Mutating a minibinder against a DUF551 domain-containing protein from Gallionellaceae

Target sequence: MNAVERLQLAQVADYCVRWLKVNGIKVQRVEGDTEQPCIIVKHNAMCDLFEGIVLAYERSQHGERRYGWVYRHGCQIKWVVPAPNPHQVGRMA

Starting binder sequence: MARRLSREARDWLLEVAELAAEFRGSGFSSPEEIWERAQRRLRLSPAEREAYEPLFQREYRRKLAA

The predicted pose of the binder on its target:
Amino acid sequence: MNAVERLQLAQVADYCVRWLKVNGIKVQRVEGDTEQPCIIVKHNAMCDLFEGIVLAYERSQHGERRYGWVYRHGCQIKWVVPAPNPHQVGRMA
Amino acid sequence: MARRLSREARDWLLEVAELAAEFRGSGFSSPEEIWERAQRRLRLSPAEREAYEPLFQREYRRKLAA
């Protein structure tokens, strides 16, 4: 990847980080210097308002973790889903 | 007749209202749009929307005043 492409990706990530901040989502870190920035955010209720959330499971030596992610603004936005997530399971009493 | 939301769903709704108020001056979404997304996420019936929209608005205004 050349320097112009790296600058363009940095600008895309910067816009997405700013967008997340103004919409009340705390950015923890930006990962990846590949073709698509990945922005790790702290889960809060605003994350649950995205349309089309993809849920994924990862197993590790510390147990299973659920991740939610979406594509927005040229970036993957990803968070750890609390377990259990009351807003996605048994939502109505 | 509207059924009551679980405590978890109600707390989630109130968290959404609080965050909407906190970031209203810099956010891209209006409180009306955020309410629409929240009620859709909870799949509220028409009766439930009528019952819980005032709760959302009250919490939003409470945080605005803080």

Every structure and binding outcome here is a computer prediction, not a measurement.

1. Problem: In the starting binder, the first incumbent, W12 on helix 1 lies against target A45, D48, L49 and H87 and hydrogen-bonds to D48. Loop residue F23 rests on target G24. Are W12Y and F23S together a help, a hindrance or neither? Solution: A large predicted hindrance, so both are dropped. No reliable binding pose emerges. Tyrosine may cover the tryptophan's patch poorly, but the two effects cannot be separated.

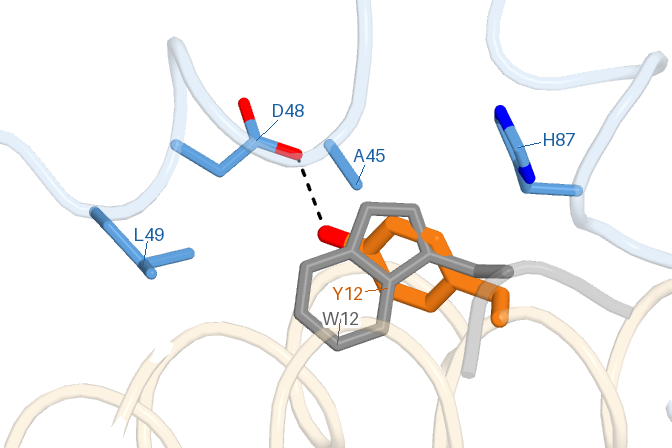
Binder W12Y, with the old side chain gray and the new one orange, beside target A45, D48, L49 and H87 in blue. In every panel, a dashed line is a polar contact in that particular model; only those that persist from model to model count as bonds in the text.

2. Problem: Binder R41 on helix 2 hydrogen-bonds to the backbone of target D48, and loop residue R43 leans on target R91. After R41Y and R43Y, how well does the binder bind? Solution: Much less well, by prediction, and the incumbent stays. The design cannot be placed with confidence. Two rigid rings may be unable to reproduce the contacts of the flexible arginines.

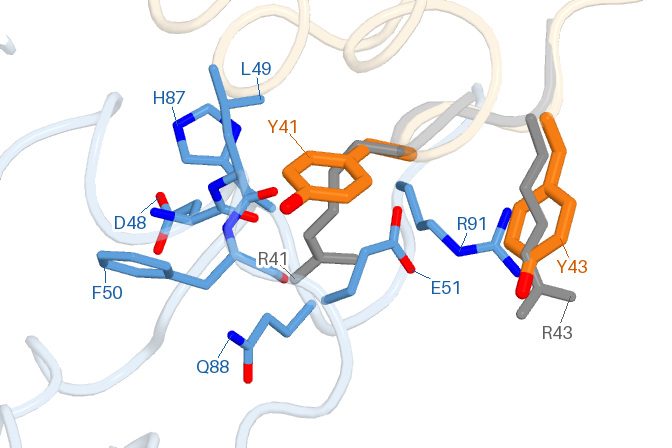
Binder R41Y and R43Y, laid onto the incumbent's pose, near target D48, H87 and R91.

3. Problem: Binder L19 on helix 1 sits against target M46. What is the net effect of L19V? Solution: A net loss in predicted binding, so leucine stays. The pose is uncertain, but the shorter valine plausibly reaches less of the hydrophobic methionine.

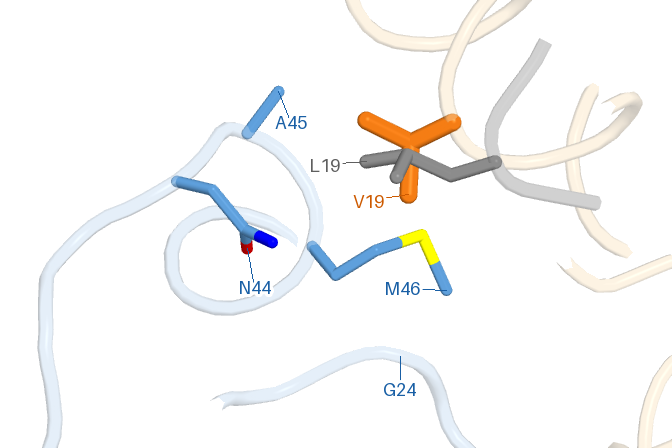
Binder L19V with target G24, N44, A45 and M46.

4. Problem: Binder A38 on helix 2 only grazes target L49. Does A38S help, hinder or do neither? Solution: It greatly hinders predicted binding and is discarded. No dependable pose results, and so faint a contact hardly explains the loss. A hydroxyl may be unwelcome beside leucine, or serine may weaken the helix.

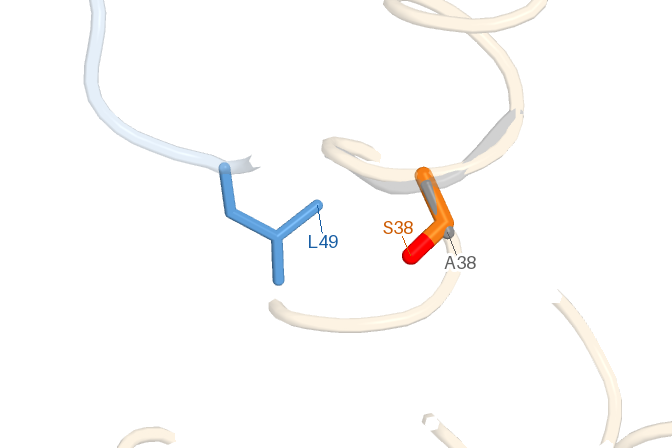
Binder A38S, laid onto the incumbent's pose, beside target L49.

5. Problem: On binder helix 1, E8 brushes target P86 and H87, while L19 meets target M46. How does binding fare after E8N and L19A? Solution: It is predicted to weaken, and the incumbent stands. The new contacts are uncertain. Alanine, like valine, may be too short at position 19, although E8N could contribute.

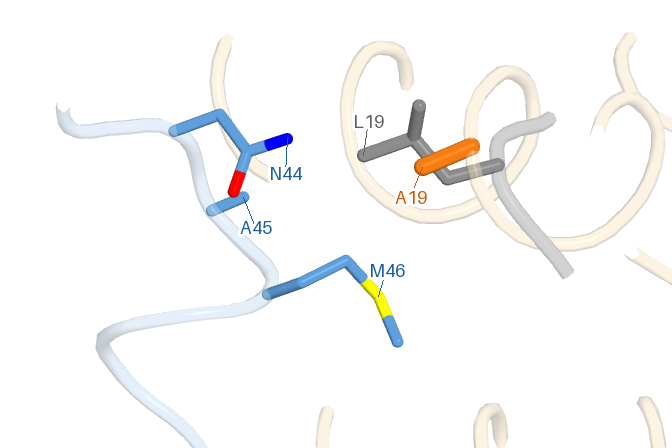
Binder L19A with target N44, A45 and M46.

6. Problem: Binder E15 on helix 1 lies against target A45 and hydrogen-bonds to its backbone. What is the net effect of E15P? Solution: A large net loss in computed binding, so glutamate stays. The model offers no trustworthy placement. Proline cannot make the side-chain hydrogen bond and probably distorts the helix as well.

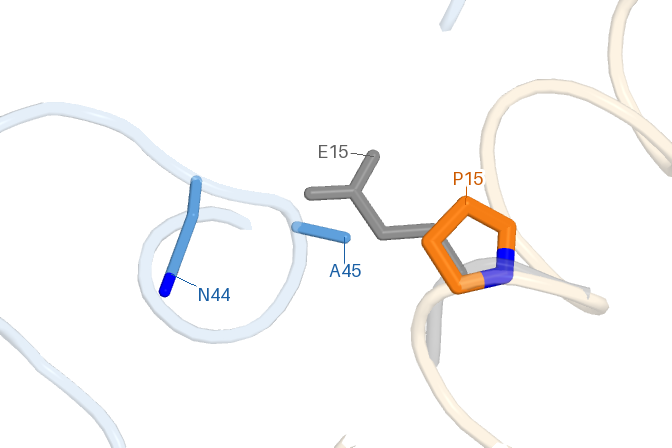
Binder E15P, laid onto the incumbent's pose, near target N44 and A45.

7. Problem: Binder loop residue F23 contacts target G24, and R37 on helix 2 lies along target L49. What is the verdict on F23R with R37I? Solution: A predicted hindrance, and neither is kept. With the pose unresolved, the cause is unclear. Isoleucine may lack the reach of arginine, or a charge may suit position 23 poorly.

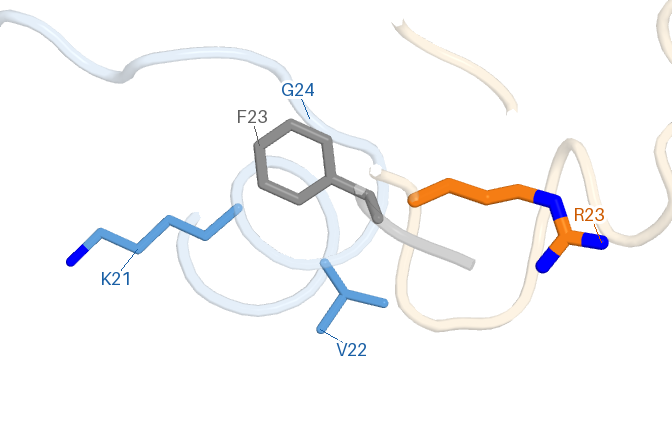
Binder F23R with target K21, V22 and G24.

8. Problem: Binder helix residues L19 and R37 touch target M46 and L49, respectively. After L19Q and R37F, how well does the binder bind? Solution: Far less well, according to the model, so the incumbent remains. No convincing pose appears. Polar glutamine is probably a poor partner for methionine, though the ring at 37 may share the blame.

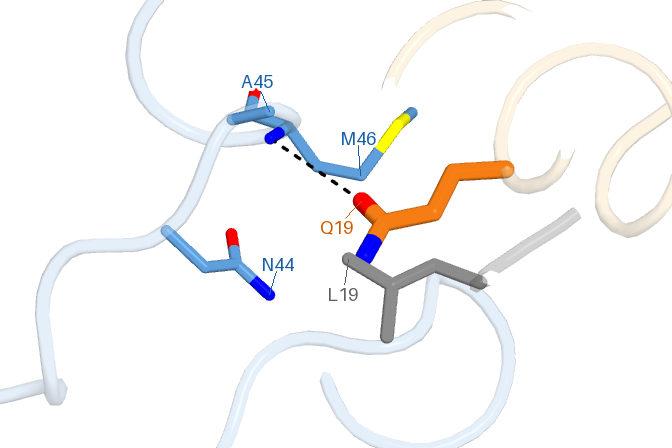
Binder L19Q with target N44, A45 and M46.

9. Problem: Binder R3, in the opening loop, skims target A93, and L19 rests on target M46. What is the net effect of R3K with L19V? Solution: A predicted net loss, and both are dropped. Placement is again uncertain. Because L19V also loses alone, the shortened side chain could account for this result.

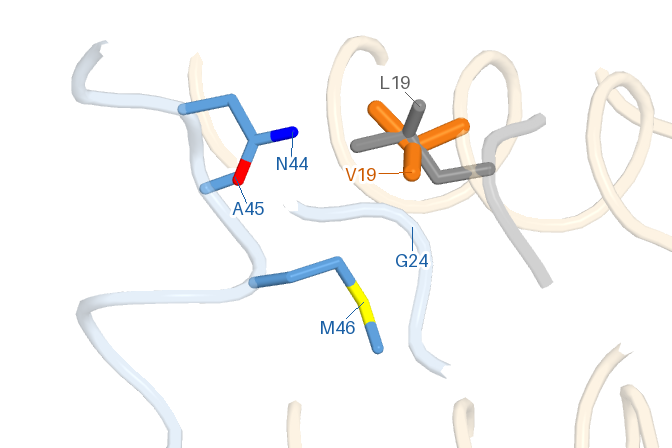
Binder L19V beside target G24, N44, A45 and M46.

10. Problem: The target partner of binder L19 on helix 1 is M46. Is L19I a help, a hindrance or neither? Solution: A predicted help, and this design becomes the incumbent. I19 keeps target M46 and adds G24 and N44. Isoleucine has leucine's size and hydrophobicity but branches nearer the backbone, which seems to fit better. Valine branches there too, so length apparently matters as well.

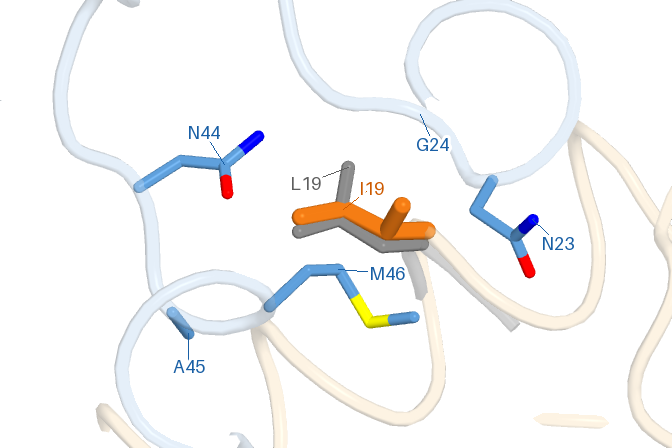
Binder L19I among target N23, G24, N44, A45 and M46.

11. Problem: Binder loop residue F23 touches target G24, and L42 on helix 2 touches target V89. After F23H and L42I, how well does the binder bind? Solution: Better, by prediction, and both mutations carry forward. H23 still meets target G24, while I42 makes a backbone hydrogen bond to target R91. Relative to the incumbent, binder R43 gains contact with that arginine, R37 leaves target L49, and R41 loses a hydrogen bond to the backbone of target H87. The gains around target R91 may outweigh the losses, but neither mutation is tested alone.

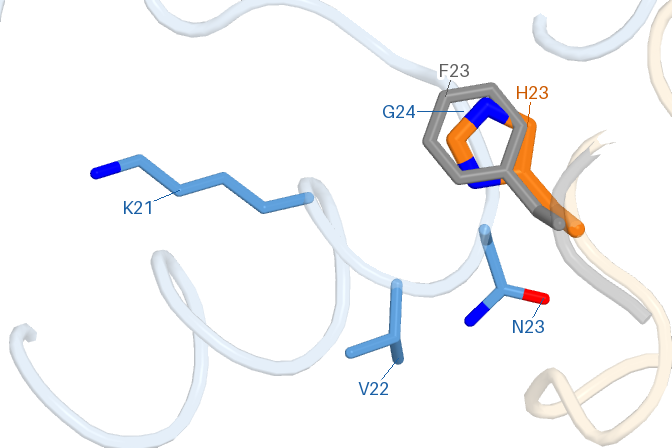
Binder F23H with target K21, V22, N23 and G24.

12. Problem: Binder loop residue S29 has no lasting target contact. R41 on helix 2 hydrogen-bonds to the backbone of target D48 and touches L49. What is the net effect of S29G with R41F? Solution: A net gain in predicted binding, giving a new incumbent. The pose shifts, and F41 lies against target D48, P86 and H87, while G29 stays unengaged. Binder F28 adds target I25 and F50, R37 regains target L49, and R43 leaves target R91. The phenyl group plausibly suits the proline and histidine rings, and glycine may let the loop settle, so either mutation could be responsible. The earlier loss with tyrosine at 41 might reflect its hydroxyl or the accompanying R43Y.

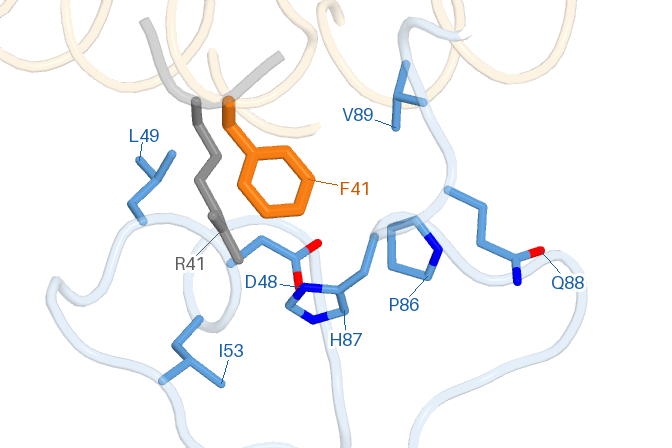
Binder R41F with target D48, L49, P86 and H87.

13. Problem: Binder I42 on helix 2 now only brushes target G90. What is the verdict on I42F? Solution: A large predicted hindrance, so isoleucine stays. F42 merely skims target H87 and V89. Binder F28 gains a backbone hydrogen bond to target N23, but E15 loses its bond to target A45. The bulky ring may nudge the binder out of position while adding little contact itself.

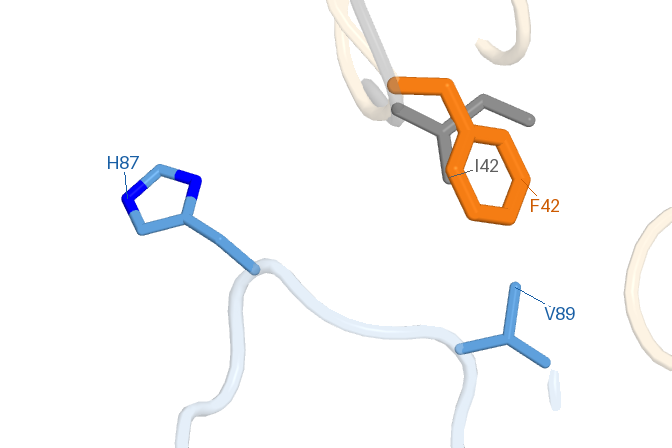
Binder I42F with target H87 and V89.

14. Problem: Binder I19 on helix 1 nestles among target G24, N44 and M46, and loop residue G27 makes a backbone hydrogen bond to target N23. How does binding fare after I19F and G27E? Solution: It is predicted to be much weaker, and the incumbent holds. F19 touches target N23 and M46, while E27 keeps the backbone bond and reaches target W19. Binder F28 loses target W19 and I25, and R37 loses target L49. The ring may be too large for its site, or glutamate may crowd F28 aside.

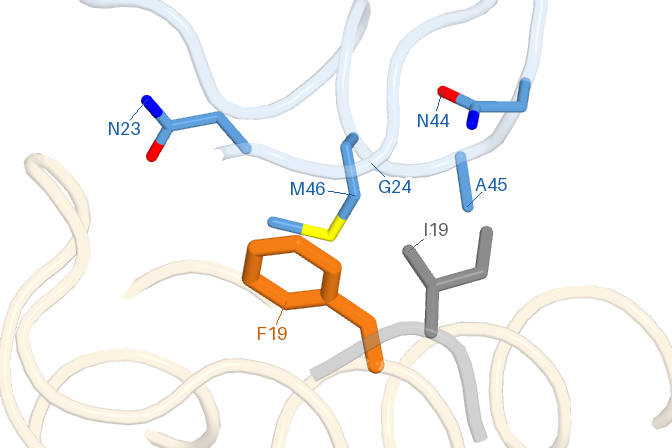
Binder I19F among target N23, G24, N44, A45 and M46.

15. Problem: Binder W12 on helix 1 covers target A45, D48 and L49 and hydrogen-bonds to D48. Loop residue S26 grazes target N23. What is the net effect of W12M with S26Y? Solution: A large net loss in modelled binding, and neither is retained. No reliable pose is found. Methionine lacks tryptophan's broad face and hydrogen-bond donor, a likely cost, though a bulky tyrosine could also disturb the loop.

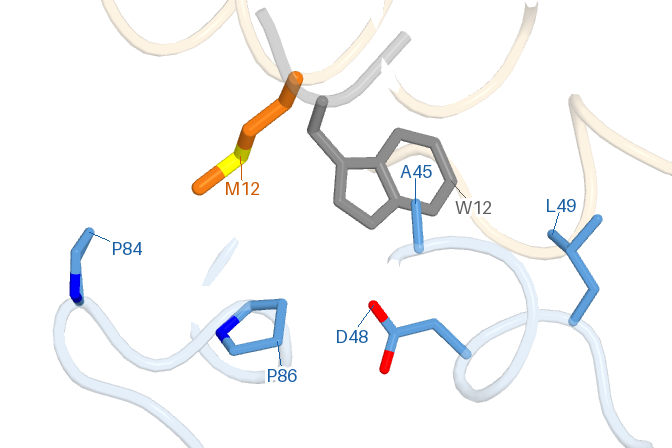
Binder W12M, laid onto the incumbent's pose, near target A45, D48, L49, P84 and P86.

16. Problem: Binder E18 on helix 1 makes no consistent target contact, and loop residue H23 lies against target V22, N23 and G24. Do E18A and H23S help, hinder or do neither? Solution: They help predicted binding, and this design becomes the incumbent. A18 remains unengaged, and S23 touches target N23. Binder R24 and G25 gain backbone-to-backbone hydrogen bonds with target V22, and S26 gains a backbone bond to target N23. The small serine may let the loop approach more closely, although alanine could help by stabilizing the helix. This also hints that W12Y drives the loss in design 1, though the surroundings differ.

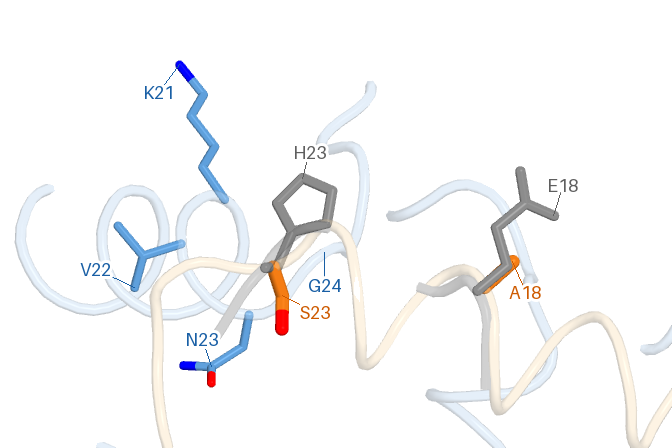
Binder H23S and E18A with target K21, V22, N23 and G24.

17. Problem: Binder V16 on helix 1 rests on target A45, while loop residue G29 has no regular target partner. After V16I and G29F, how well does the binder bind? Solution: Much less well, by prediction, so both are dropped. I16 touches target A45, M46 and L49, F29 also meets target M46, and F28 gains a backbone hydrogen bond to target N23. However, binder I19 loses target G24, and binder R24 and G25 lose their bonds to target V22. Extra bulk around the methionine may pry the loop away.

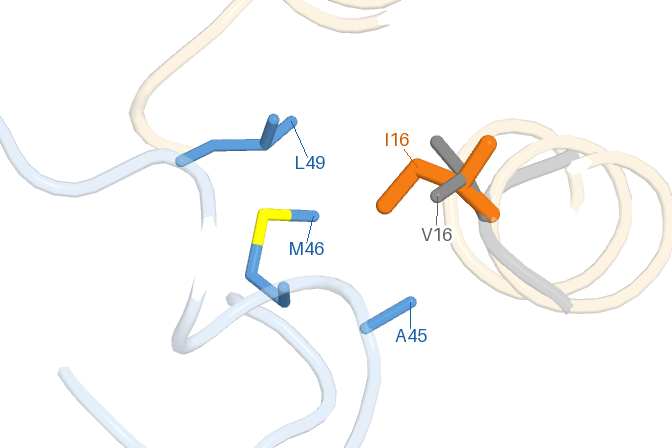
Binder V16I with target A45, M46 and L49.

The best overall is design 16, which differs from the start by E18A, L19I, F23S, S29G, R41F and L42I. It is predicted to bind far better than the starting binder, and its interface is modelled with confidence.

Final binder sequence: MARRLSREARDWLLEVAAIAAESRGSGFGSPEEIWERAQRFIRLSPAEREAYEPLFQREYRRKLAA

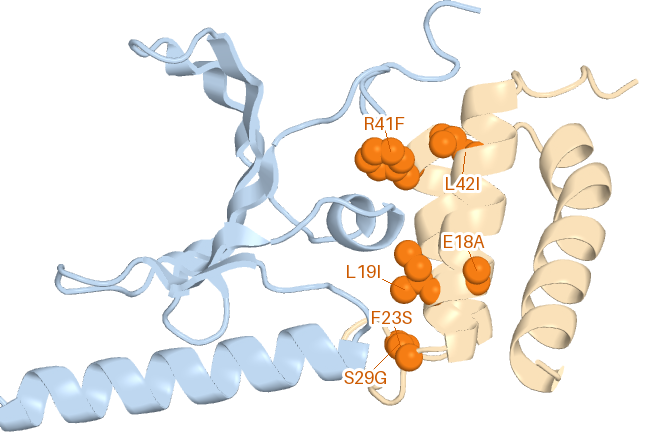
The whole final complex, with the target pale blue, the binder pale orange and the side chains that differ from the start as orange spheres.

Against this target, the predictions favor a first helix that covers target A45, M46, D48 and L49. Binder W12 supplies a broad ring and a hydrogen-bond donor, E15 an acceptor for the target backbone, and V16 a compact hydrophobic contact. Position 19 prefers a medium-sized aliphatic side chain, and isoleucine there is the only gain shown by a lone mutation.

In the binder loop, the favored design has small residues at 23, 27 and 29, backbone hydrogen bonds to target V22 and N23, and aromatic F28 against target W19, I25, M46, L49 and F50. Along helix 2 and just beyond, it has a long R37 on target L49, alanine at 38, phenylalanine at 41 against target P86 and H87, isoleucine at 42, and R43 beside target R91.

The predictions disfavor proline at binder position 15, valine at 19, serine at 38 and phenylalanine at 42. Paired mutations warn, less firmly, against replacing W12, putting tiny, polar or aromatic residues at 19, and adding bulk at 16, 26, 27 or 29. Extra side-chain contact appears to be a poor trade when it costs the loop its backbone hydrogen bonds.